# Shaping a minibinder around a Trm112 family protein

The surface this binder covers combines a short helix near the target's N-terminus with two stretches of loop. It offers aromatic and aliphatic side chains, exposed backbone and an acidic edge. The target is a Trm112 family protein from unclassified Gammaproteobacteria, and the sequence may represent just one domain.

Target sequence: MSIENSFLEYICCPITKQPLDFVSKELLSKINHSINKSKISRKDGRSIDYSLTNALITKDKTIIYPVYDDFPILIEDYAILMEQIK

The starting design is a 93-residue minibinder that meets this surface with two helices and a loop.

Starting sequence: MEREEKEMKIGDYKLRKIYEIDDDEPWATFSVEDPDEERVLKLYAFFAGLKNKKRLSPVRKSPSGRYIVSVKAKVDEEEKEKLLEILKKFLEK

Co-folded model of the target and the binder:
Amino acid sequence: MSIENSFLEYICCPITKQPLDFVSKELLSKINHSINKSKISRKDGRSIDYSLTNALITKDKTIIYPVYDDFPILIEDYAILMEQIK
Amino acid sequence: MEREEKEMKIGDYKLRKIYEIDDDEPWATFSVEDPDEERVLKLYAFFAGLKNKKRLSPVRKSPSGRYIVSVKAKVDEEEKEKLLEILKKFLEK
Repeated sequence: MSIENSFLEYICCPITKQPLDFVSKELLSKINHSINKSKISRKDGRSIDYSLTNALITKDKTIIYPVYDDFPILIEDYAILMEQIK
Repeated sequence: MEREEKEMKIGDYKLRKIYEIDDDEPWATFSVEDPDEERVLKLYAFFAGLKNKKRLSPVRKSPSGRYIVSVKAKVDEEEKEKLLEILKKFLEK
């Protein structure tokens, strides 16, 4: 098991303060299919035009943050609302 | 006021931690200075999600052309050392 996941206990969702965990491979596939099929927007309104290699999700599974090159992007403007994912 | 400062060099970057007790609460400031702007922006984005953070400074450029990001957060003694270790691993990537 990778020690790199140890940072999860020191972060939270900057919007809701909820705990974060990595998305499953199955959920990541669903998110990426939705990105390819429809116009998915960040919280700041900008479109997402590339697939995610990894992501974090809130405990209530409503908000997603991308992980880029093993770095979580925990900025409110980059948040992705799960309601967009079909 | 109790204060501890620690600076480390890993490759071309510096990681500085300042631990202090202010108003009977433990605070730590983590400061990274690095020539690689992309790495500093990624650290900024990670710091934006730290629990109990008080201040996250915008990324800035030093006179020498290196990039700097700092975050101040409330952490106890055990948490400060564990978080420092996590940051070292991020910086070693």

Every structure and binding outcome here is predicted, and none is measured. In each trial, a script mutates the best design so far, called the incumbent, and the variant is compared with it. Mutated positions always belong to the binder.

## Trial 1

The variant has tyrosine in place of Leu50, a loop residue resting on target Tyr10, and valine in place of Ile86, which meets target Phe7 and Tyr10 from the second helix. With these mutations, the binder ends up binding far worse in the prediction.

Both positions keep their partners, but binder Leu83 loses Tyr10. A bulkier loop residue and a shorter helix residue may together upset the fit around that ring.

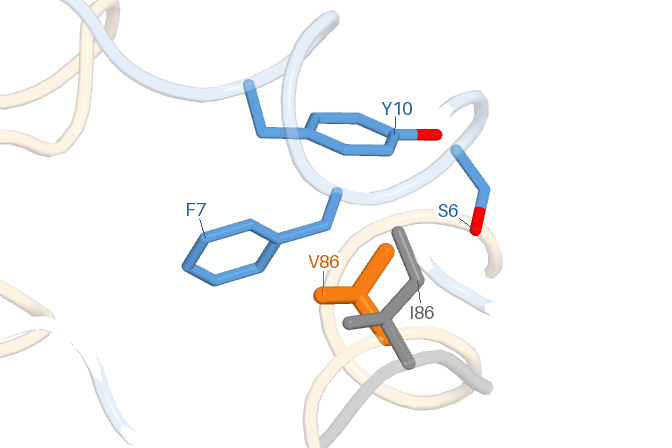
Valine in place of Ile86 near target Ser6, Phe7 and Tyr10, with the old side chain gray, the new one orange and target residues blue. Here and below, any dashes link polar atoms that lie close in one sampled model; the discussion ignores those that don't recur across predictions.

## Trial 2

Here alanine stands in place of Ile86, the contact for target Phe7 and Tyr10, and arginine in place of Lys93, which forms a salt bridge with target Asp70. The predicted affinity trails the incumbent's.

Arg93 keeps the bridge and touches target Met1. Ala86 reaches only Phe7, and binder Glu79 and Lys82 also lose Tyr10. Thinner packing around that tyrosine is the likely cost.

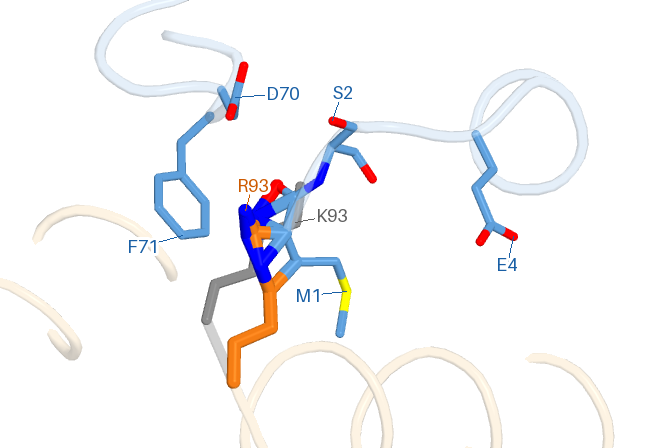
Arginine in place of Lys93, with target Met1, Glu4, Asp70 and Phe71.

## Trial 3

Alanine goes in place of Phe46, which extends from the first helix to target Phe7, Ile11 and Pro72. Tyrosine goes in place of Phe90, which lies against target Phe7 and Phe71. Computationally, this binder compares unfavorably with the incumbent.

Ala46 retains only Pro72, adding a backbone hydrogen bond to it. Tyr90 gains contacts, including a hydrogen bond to the target's Asp70 backbone, but leaves Phe7. Uncovering this hydrophobic patch probably outweighs the gains.

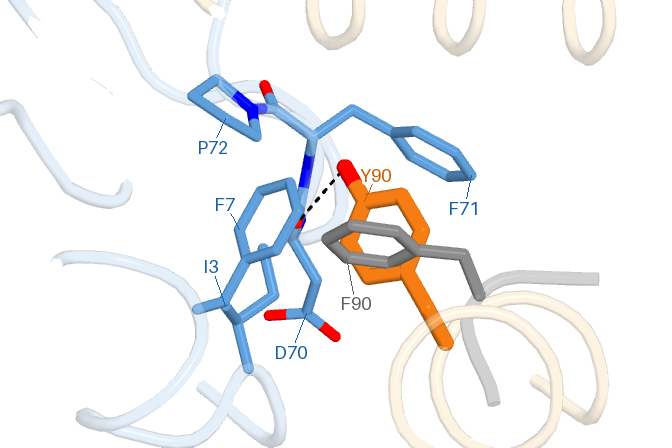
Tyrosine in place of Phe90, with target Ile3, Phe7, Asp70, Phe71 and Pro72.

## Trial 4

This trial puts valine in place of Ile18, a strand residue with no steady target contact, and lysine in place of Phe90, the ring against target Phe7 and Phe71. The binder is predicted to bind better, and both mutations are carried forward.

Lys90 still packs on both rings and hydrogen-bonds to the target's Asp70 backbone, while binder Phe46 gains a backbone bond with target Pro72. Lysine's greasy stem and charged tip plausibly suit this boundary between aromatic and acidic surface, though Val18 may contribute too.

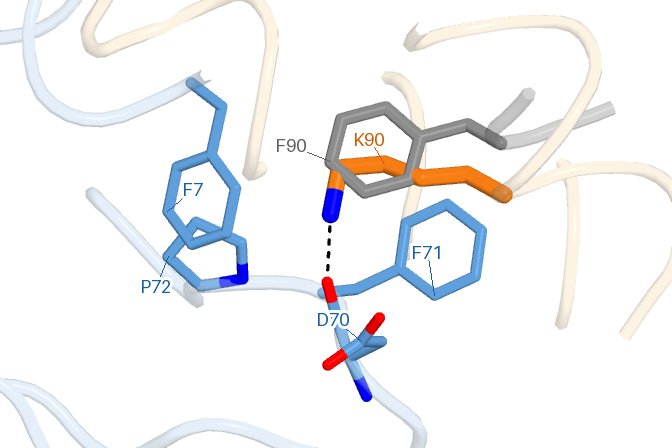
Lysine in place of Phe90, with target Phe7, Asp70, Phe71 and Pro72.

## Trial 5

The mutations are valine in place of Lys51, asparagine in place of Leu83 and arginine in place of Lys93. Lys51 lies along target Glu9 through Cys12, hydrogen-bonding to the backbone of Glu9 and Tyr10. Leu83 touches target Tyr10, and Lys93 pairs with target Asp70. The computed affinity falls far below the incumbent's.

No reliable binding arrangement emerges, so new contacts cannot be read. Losing Lys51's reach and Leu83's hydrophobic surface could both matter.

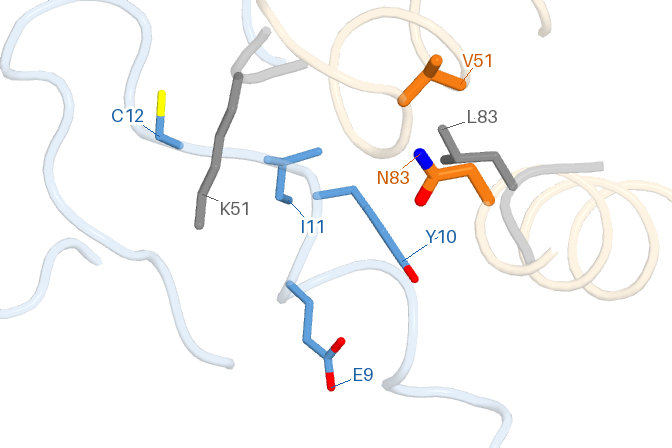
Valine in place of Lys51 and asparagine in place of Leu83, overlaid on the earlier design's pose near target Glu9 through Cys12.

## Trial 6

Leucine comes in place of Lys42, which bridges to target Asp69 and touches Phe71. Valine in place of Ala48 enlarges a residue grazing target Pro14, Leu74 and Ile75, and leucine in place of Lys51 alters the loop along target Glu9 through Cys12. In the model, this binder fares far worse than the incumbent.

Its placement on the target is uncertain. Removing two positive charges that face an acidic target is a plausible cause, as is crowding at position 48.

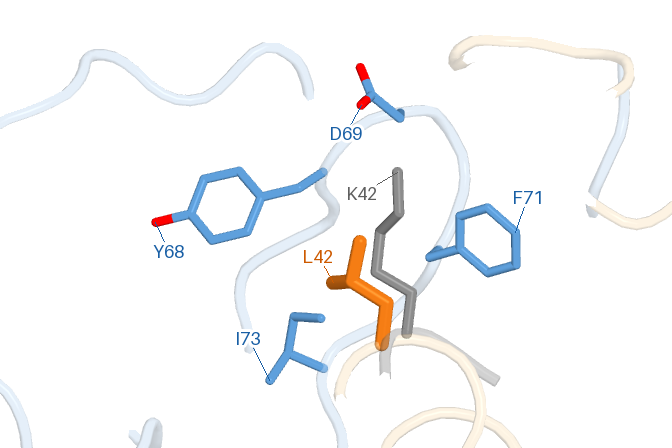
Leucine in place of Lys42, with target Tyr68, Asp69, Phe71 and Ile73.

## Trial 7

Next come tyrosine in place of Leu43, which packs on target Phe71, and glutamine in place of Lys51, which follows target Glu9 through Cys12. The binder ends up with weaker predicted binding.

Tyr43 still meets Phe71. Gln51 preserves the hydrogen bonds but stops packing on Glu9, and binder Phe46 loses its backbone bond to target Pro72. Either the missing charge or the larger ring could be responsible.

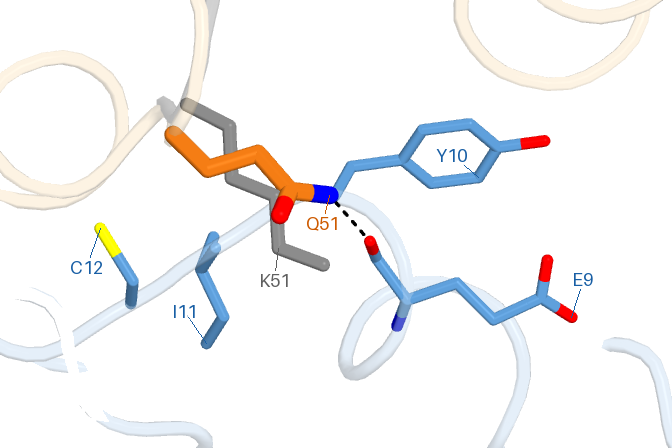
Glutamine in place of Lys51, with target Glu9, Tyr10, Ile11 and Cys12.

## Trial 8

Histidine goes in place of Lys42, the partner of target Asp69 and Phe71. Alanine in place of Glu79 and glutamate in place of Leu83 change two contacts with target Tyr10. The expected affinity trails the incumbent's by a wide margin.

His42 packs on target Tyr68 and Phe71 without a salt bridge, Ala79 and Glu83 only graze Tyr10, and the Phe46 backbone bond disappears. The binder appears to loosen at both ends of the site.

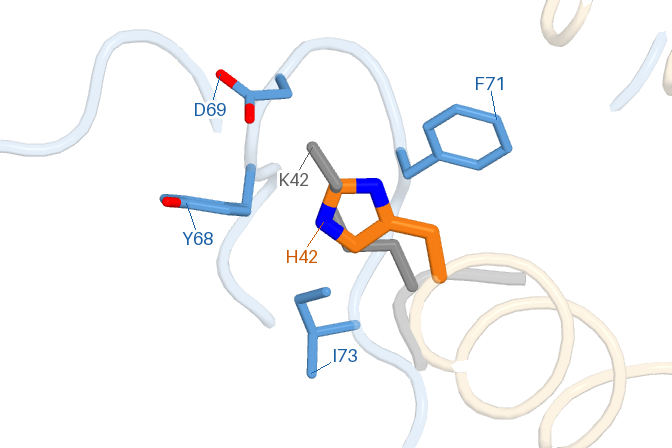
Histidine in place of Lys42, with target Tyr68, Asp69, Phe71 and Ile73.

## Trial 9

This variant has glycine in place of Lys42, which contacts target Asp69 and Phe71, and arginine in place of Lys90, which contacts target Phe7, Phe71 and the Asp70 backbone. Computationally, it compares very unfavorably with the incumbent.

Gly42 loses the salt bridge and scarcely reaches Phe71. Arg90 keeps the hydrogen bond and Phe71 but gives up Phe7, and Phe46 loses its backbone bond. The evidence again suggests that Lys42 matters, without isolating it.

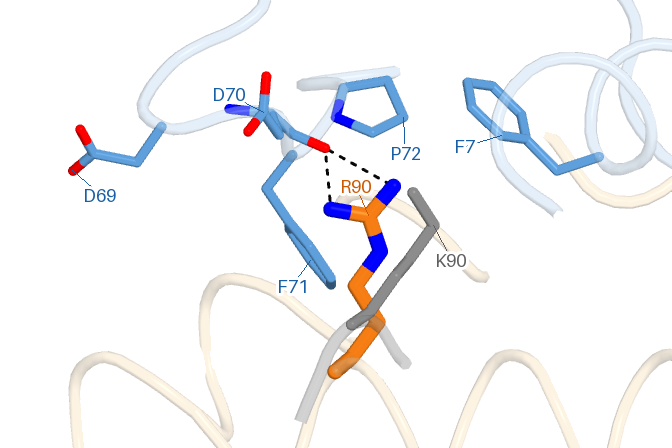
Arginine in place of Lys90, with target Phe7, Asp69, Asp70, Phe71 and Pro72.

## Trial 10

Asparagine stands in place of Gly49, whose backbone bonds to that of target Cys12. Isoleucine in place of Glu79 and valine in place of Leu83 alter two neighbors of target Tyr10. The binder is modelled as binding far worse.

It sits differently on the target. Asn49 hydrogen-bonds to the backbone of Tyr10 and Cys12, while neither Ile79 nor Val83 holds a steady contact. A side chain at position 49 may obstruct the close approach glycine allows.

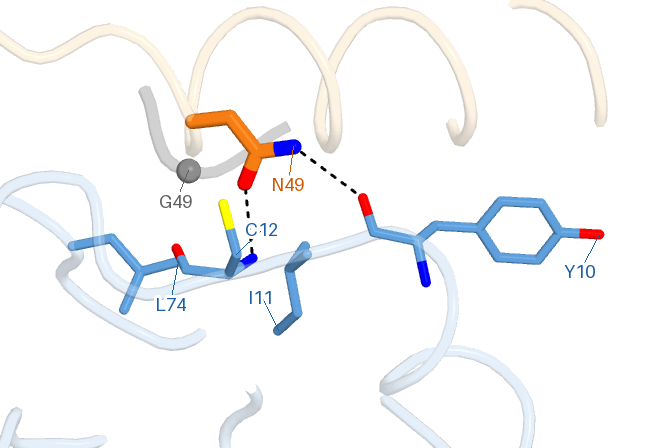
Asparagine in place of Gly49, with target Tyr10, Ile11, Cys12 and Leu74.

## Trial 11

The trial pairs isoleucine in place of Leu43, beside target Phe71, with arginine in place of Lys93, the salt-bridge partner of target Asp70. The predicted affinity roughly equals that of the incumbent, which stays.

Ile43 maintains the packing, and Arg93 bridges to target Glu4 as well as Asp70. An extra charge pair at a chain end may be worth little. Arginine's apparent tolerance here also points toward the other mutations in trials 2 and 5.

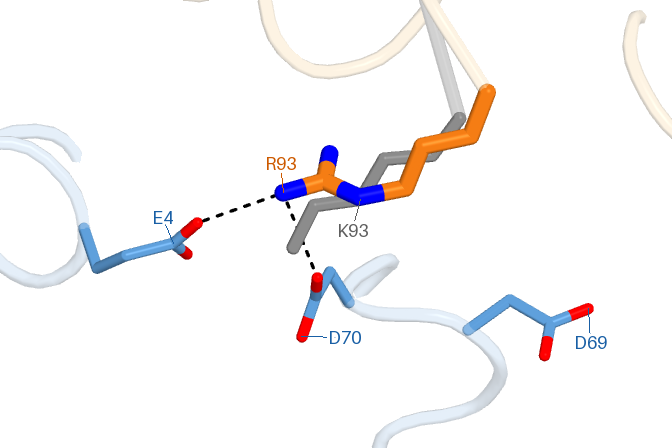
Arginine in place of Lys93, with target Glu4, Asp69 and Asp70.

## Trial 12

Three lysines change, with tyrosine in place of Lys51, arginine in place of Lys82 and glutamine in place of Lys90. The first runs along target Glu9 through Cys12, the second touches Tyr10, and the third meets Phe7, Asp70 and Phe71. The calculations place this binder far behind the incumbent.

No trustworthy pose results. Every replacement of Lys51 so far accompanies a predicted loss, though always alongside other mutations.

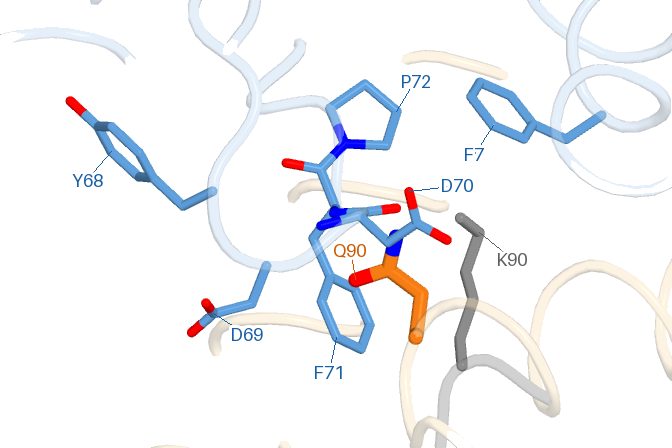
Glutamine in place of Lys90, overlaid on the earlier design's pose near target Phe7 and Tyr68 through Pro72.

## Trial 13

Aspartate goes in place of Glu79, which packs on target Tyr10. Isoleucine goes in place of both Leu41 and Leu87, helix residues without steady target contacts. The binder ends up binding better in the prediction, and all three mutations join the incumbent.

Asp79 keeps the packing and adds a hydrogen bond to Tyr10, perhaps because its shorter side chain positions the carboxylate well. The isoleucines remain off the interface but could help indirectly.

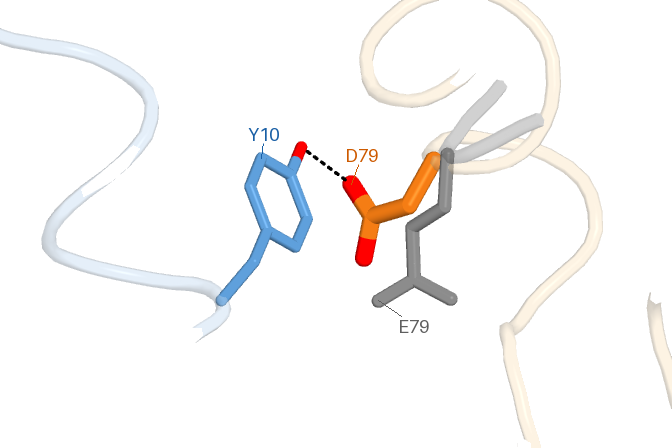
Aspartate in place of Glu79, with target Tyr10.

## Trial 14

Here aspartate comes in place of Leu43, against target Phe71, and valine in place of Leu83, against target Tyr10. The computed affinity lags far behind the incumbent's.

Val83 still reaches Tyr10, but Asp43 hardly meets Phe71. Although binder Leu91 picks up that ring, the Phe46 backbone bond and Lys93 salt bridge vanish. A carboxylate probably suits neither the ring nor its acidic neighbors.

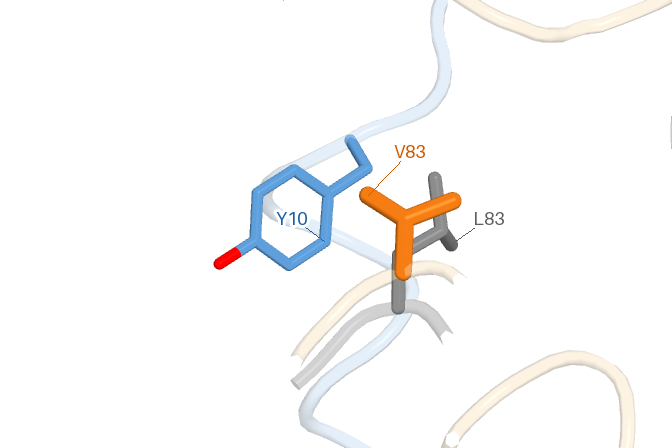
Valine in place of Leu83, with target Tyr10.

## Trial 15

Valine goes in place of Leu43, next to target Phe71. Glycine goes in place of Ala45, which packs on target Ile73 and Ile75 and bonds to the Leu74 backbone. Glutamate in place of Arg55 changes a strand residue with no steady target contact. Computationally, the binder compares favorably with the incumbent, and all three mutations are kept.

Val43 holds Phe71, and Gly45 retains only the backbone bond. Binder Lys42 gains packing on target Tyr68, Asp69 and Ile73, while binder Glu38 no longer sits near the like-charged Asp69. Smaller side chains may let the helix settle more snugly, though no single mutation can take the credit.

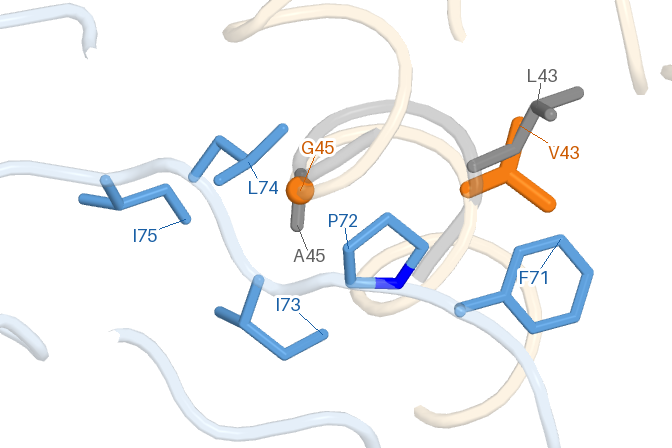
Glycine in place of Ala45 and valine in place of Leu43, with target Phe71 through Ile75.

## Trial 16

The variant carries lysine in place of Tyr44, which rests on target Ile75, and alanine in place of Ser57, a loop residue without a steady target contact. It is predicted to bind worse.

Neither new residue touches the target consistently. Losing the ring's hydrophobic cover over Ile75 is the simplest explanation.

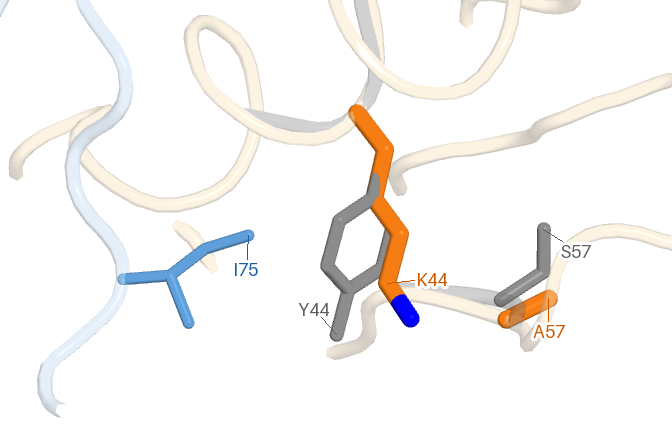
Lysine in place of Tyr44 and alanine in place of Ser57, with target Ile75.

## Trial 17

Arginine stands in place of Tyr13, a strand residue that brushes target Phe71. Leucine stands in place of Lys90, which packs on target Phe7 and Phe71 and now makes both a hydrogen bond and a salt bridge with Asp70. The modelled affinity falls short of the incumbent's.

Arg13 has no steady contact. Leu90 packs on target Ile3, Asp70 and Phe71 but loses Phe7 and the polar bonds. Elsewhere, binder Lys89 gains Ile3, while Lys42 loses Tyr68 and Leu91 loses Phe71. Hydrophobic packing alone seems a poor substitute for lysine's dual role.

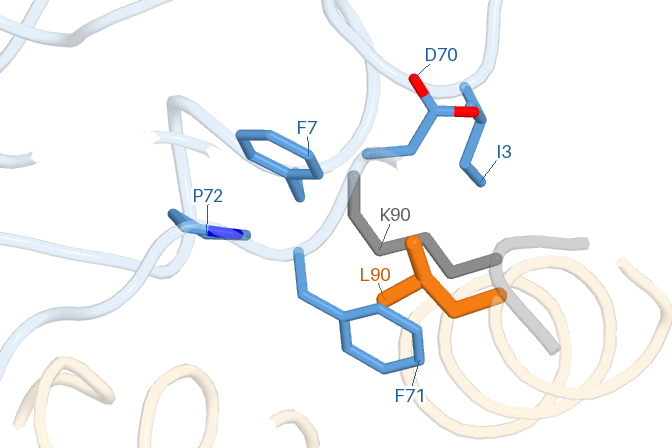
Leucine in place of Lys90, with target Ile3, Phe7, Asp70, Phe71 and Pro72.

## What this target wants

The best design is the variant from trial 15, which includes the mutations from trials 4 and 13. It is predicted to bind far better than the starting design, with a confidently modelled interface.

Final sequence: MEREEKEMKIGDYKLRKVYEIDDDEPWATFSVEDPDEERVIKVYGFFAGLKNKKELSPVRKSPSGRYIVSVKAKVDEEDKEKLLEIIKKKLEK

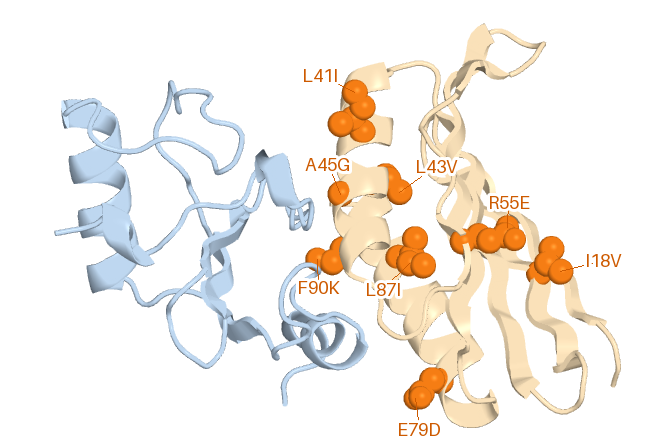
The final complex, with the target pale blue, the binder pale orange and side chains that differ from the start as orange spheres.

Because mutations came in groups, each positional preference is an inference. The predictions favor surrounding target Tyr10 with hydrophobic Leu50, Leu83 and Ile86, plus a hydrogen bond from Asp79. They favor rings at binder positions 46 and 44, covering target Phe7, Ile11 and Pro72 and target Ile75 respectively, and a compact aliphatic residue at 43 against Phe71.

Lysine is preferred at binder positions 42, 51 and 90, where its stem packs and its tip can reach acidic groups or backbone oxygens. Glycine at 45 and 49 suits the close backbone bonds to target Leu74 and Cys12, while position 93 appears to accept lysine or arginine.

The predictions argue against replacing those three lysines, thinning the packing around target Phe7 and Tyr10, adding bulk at 49, or putting an acid at 43 or 83.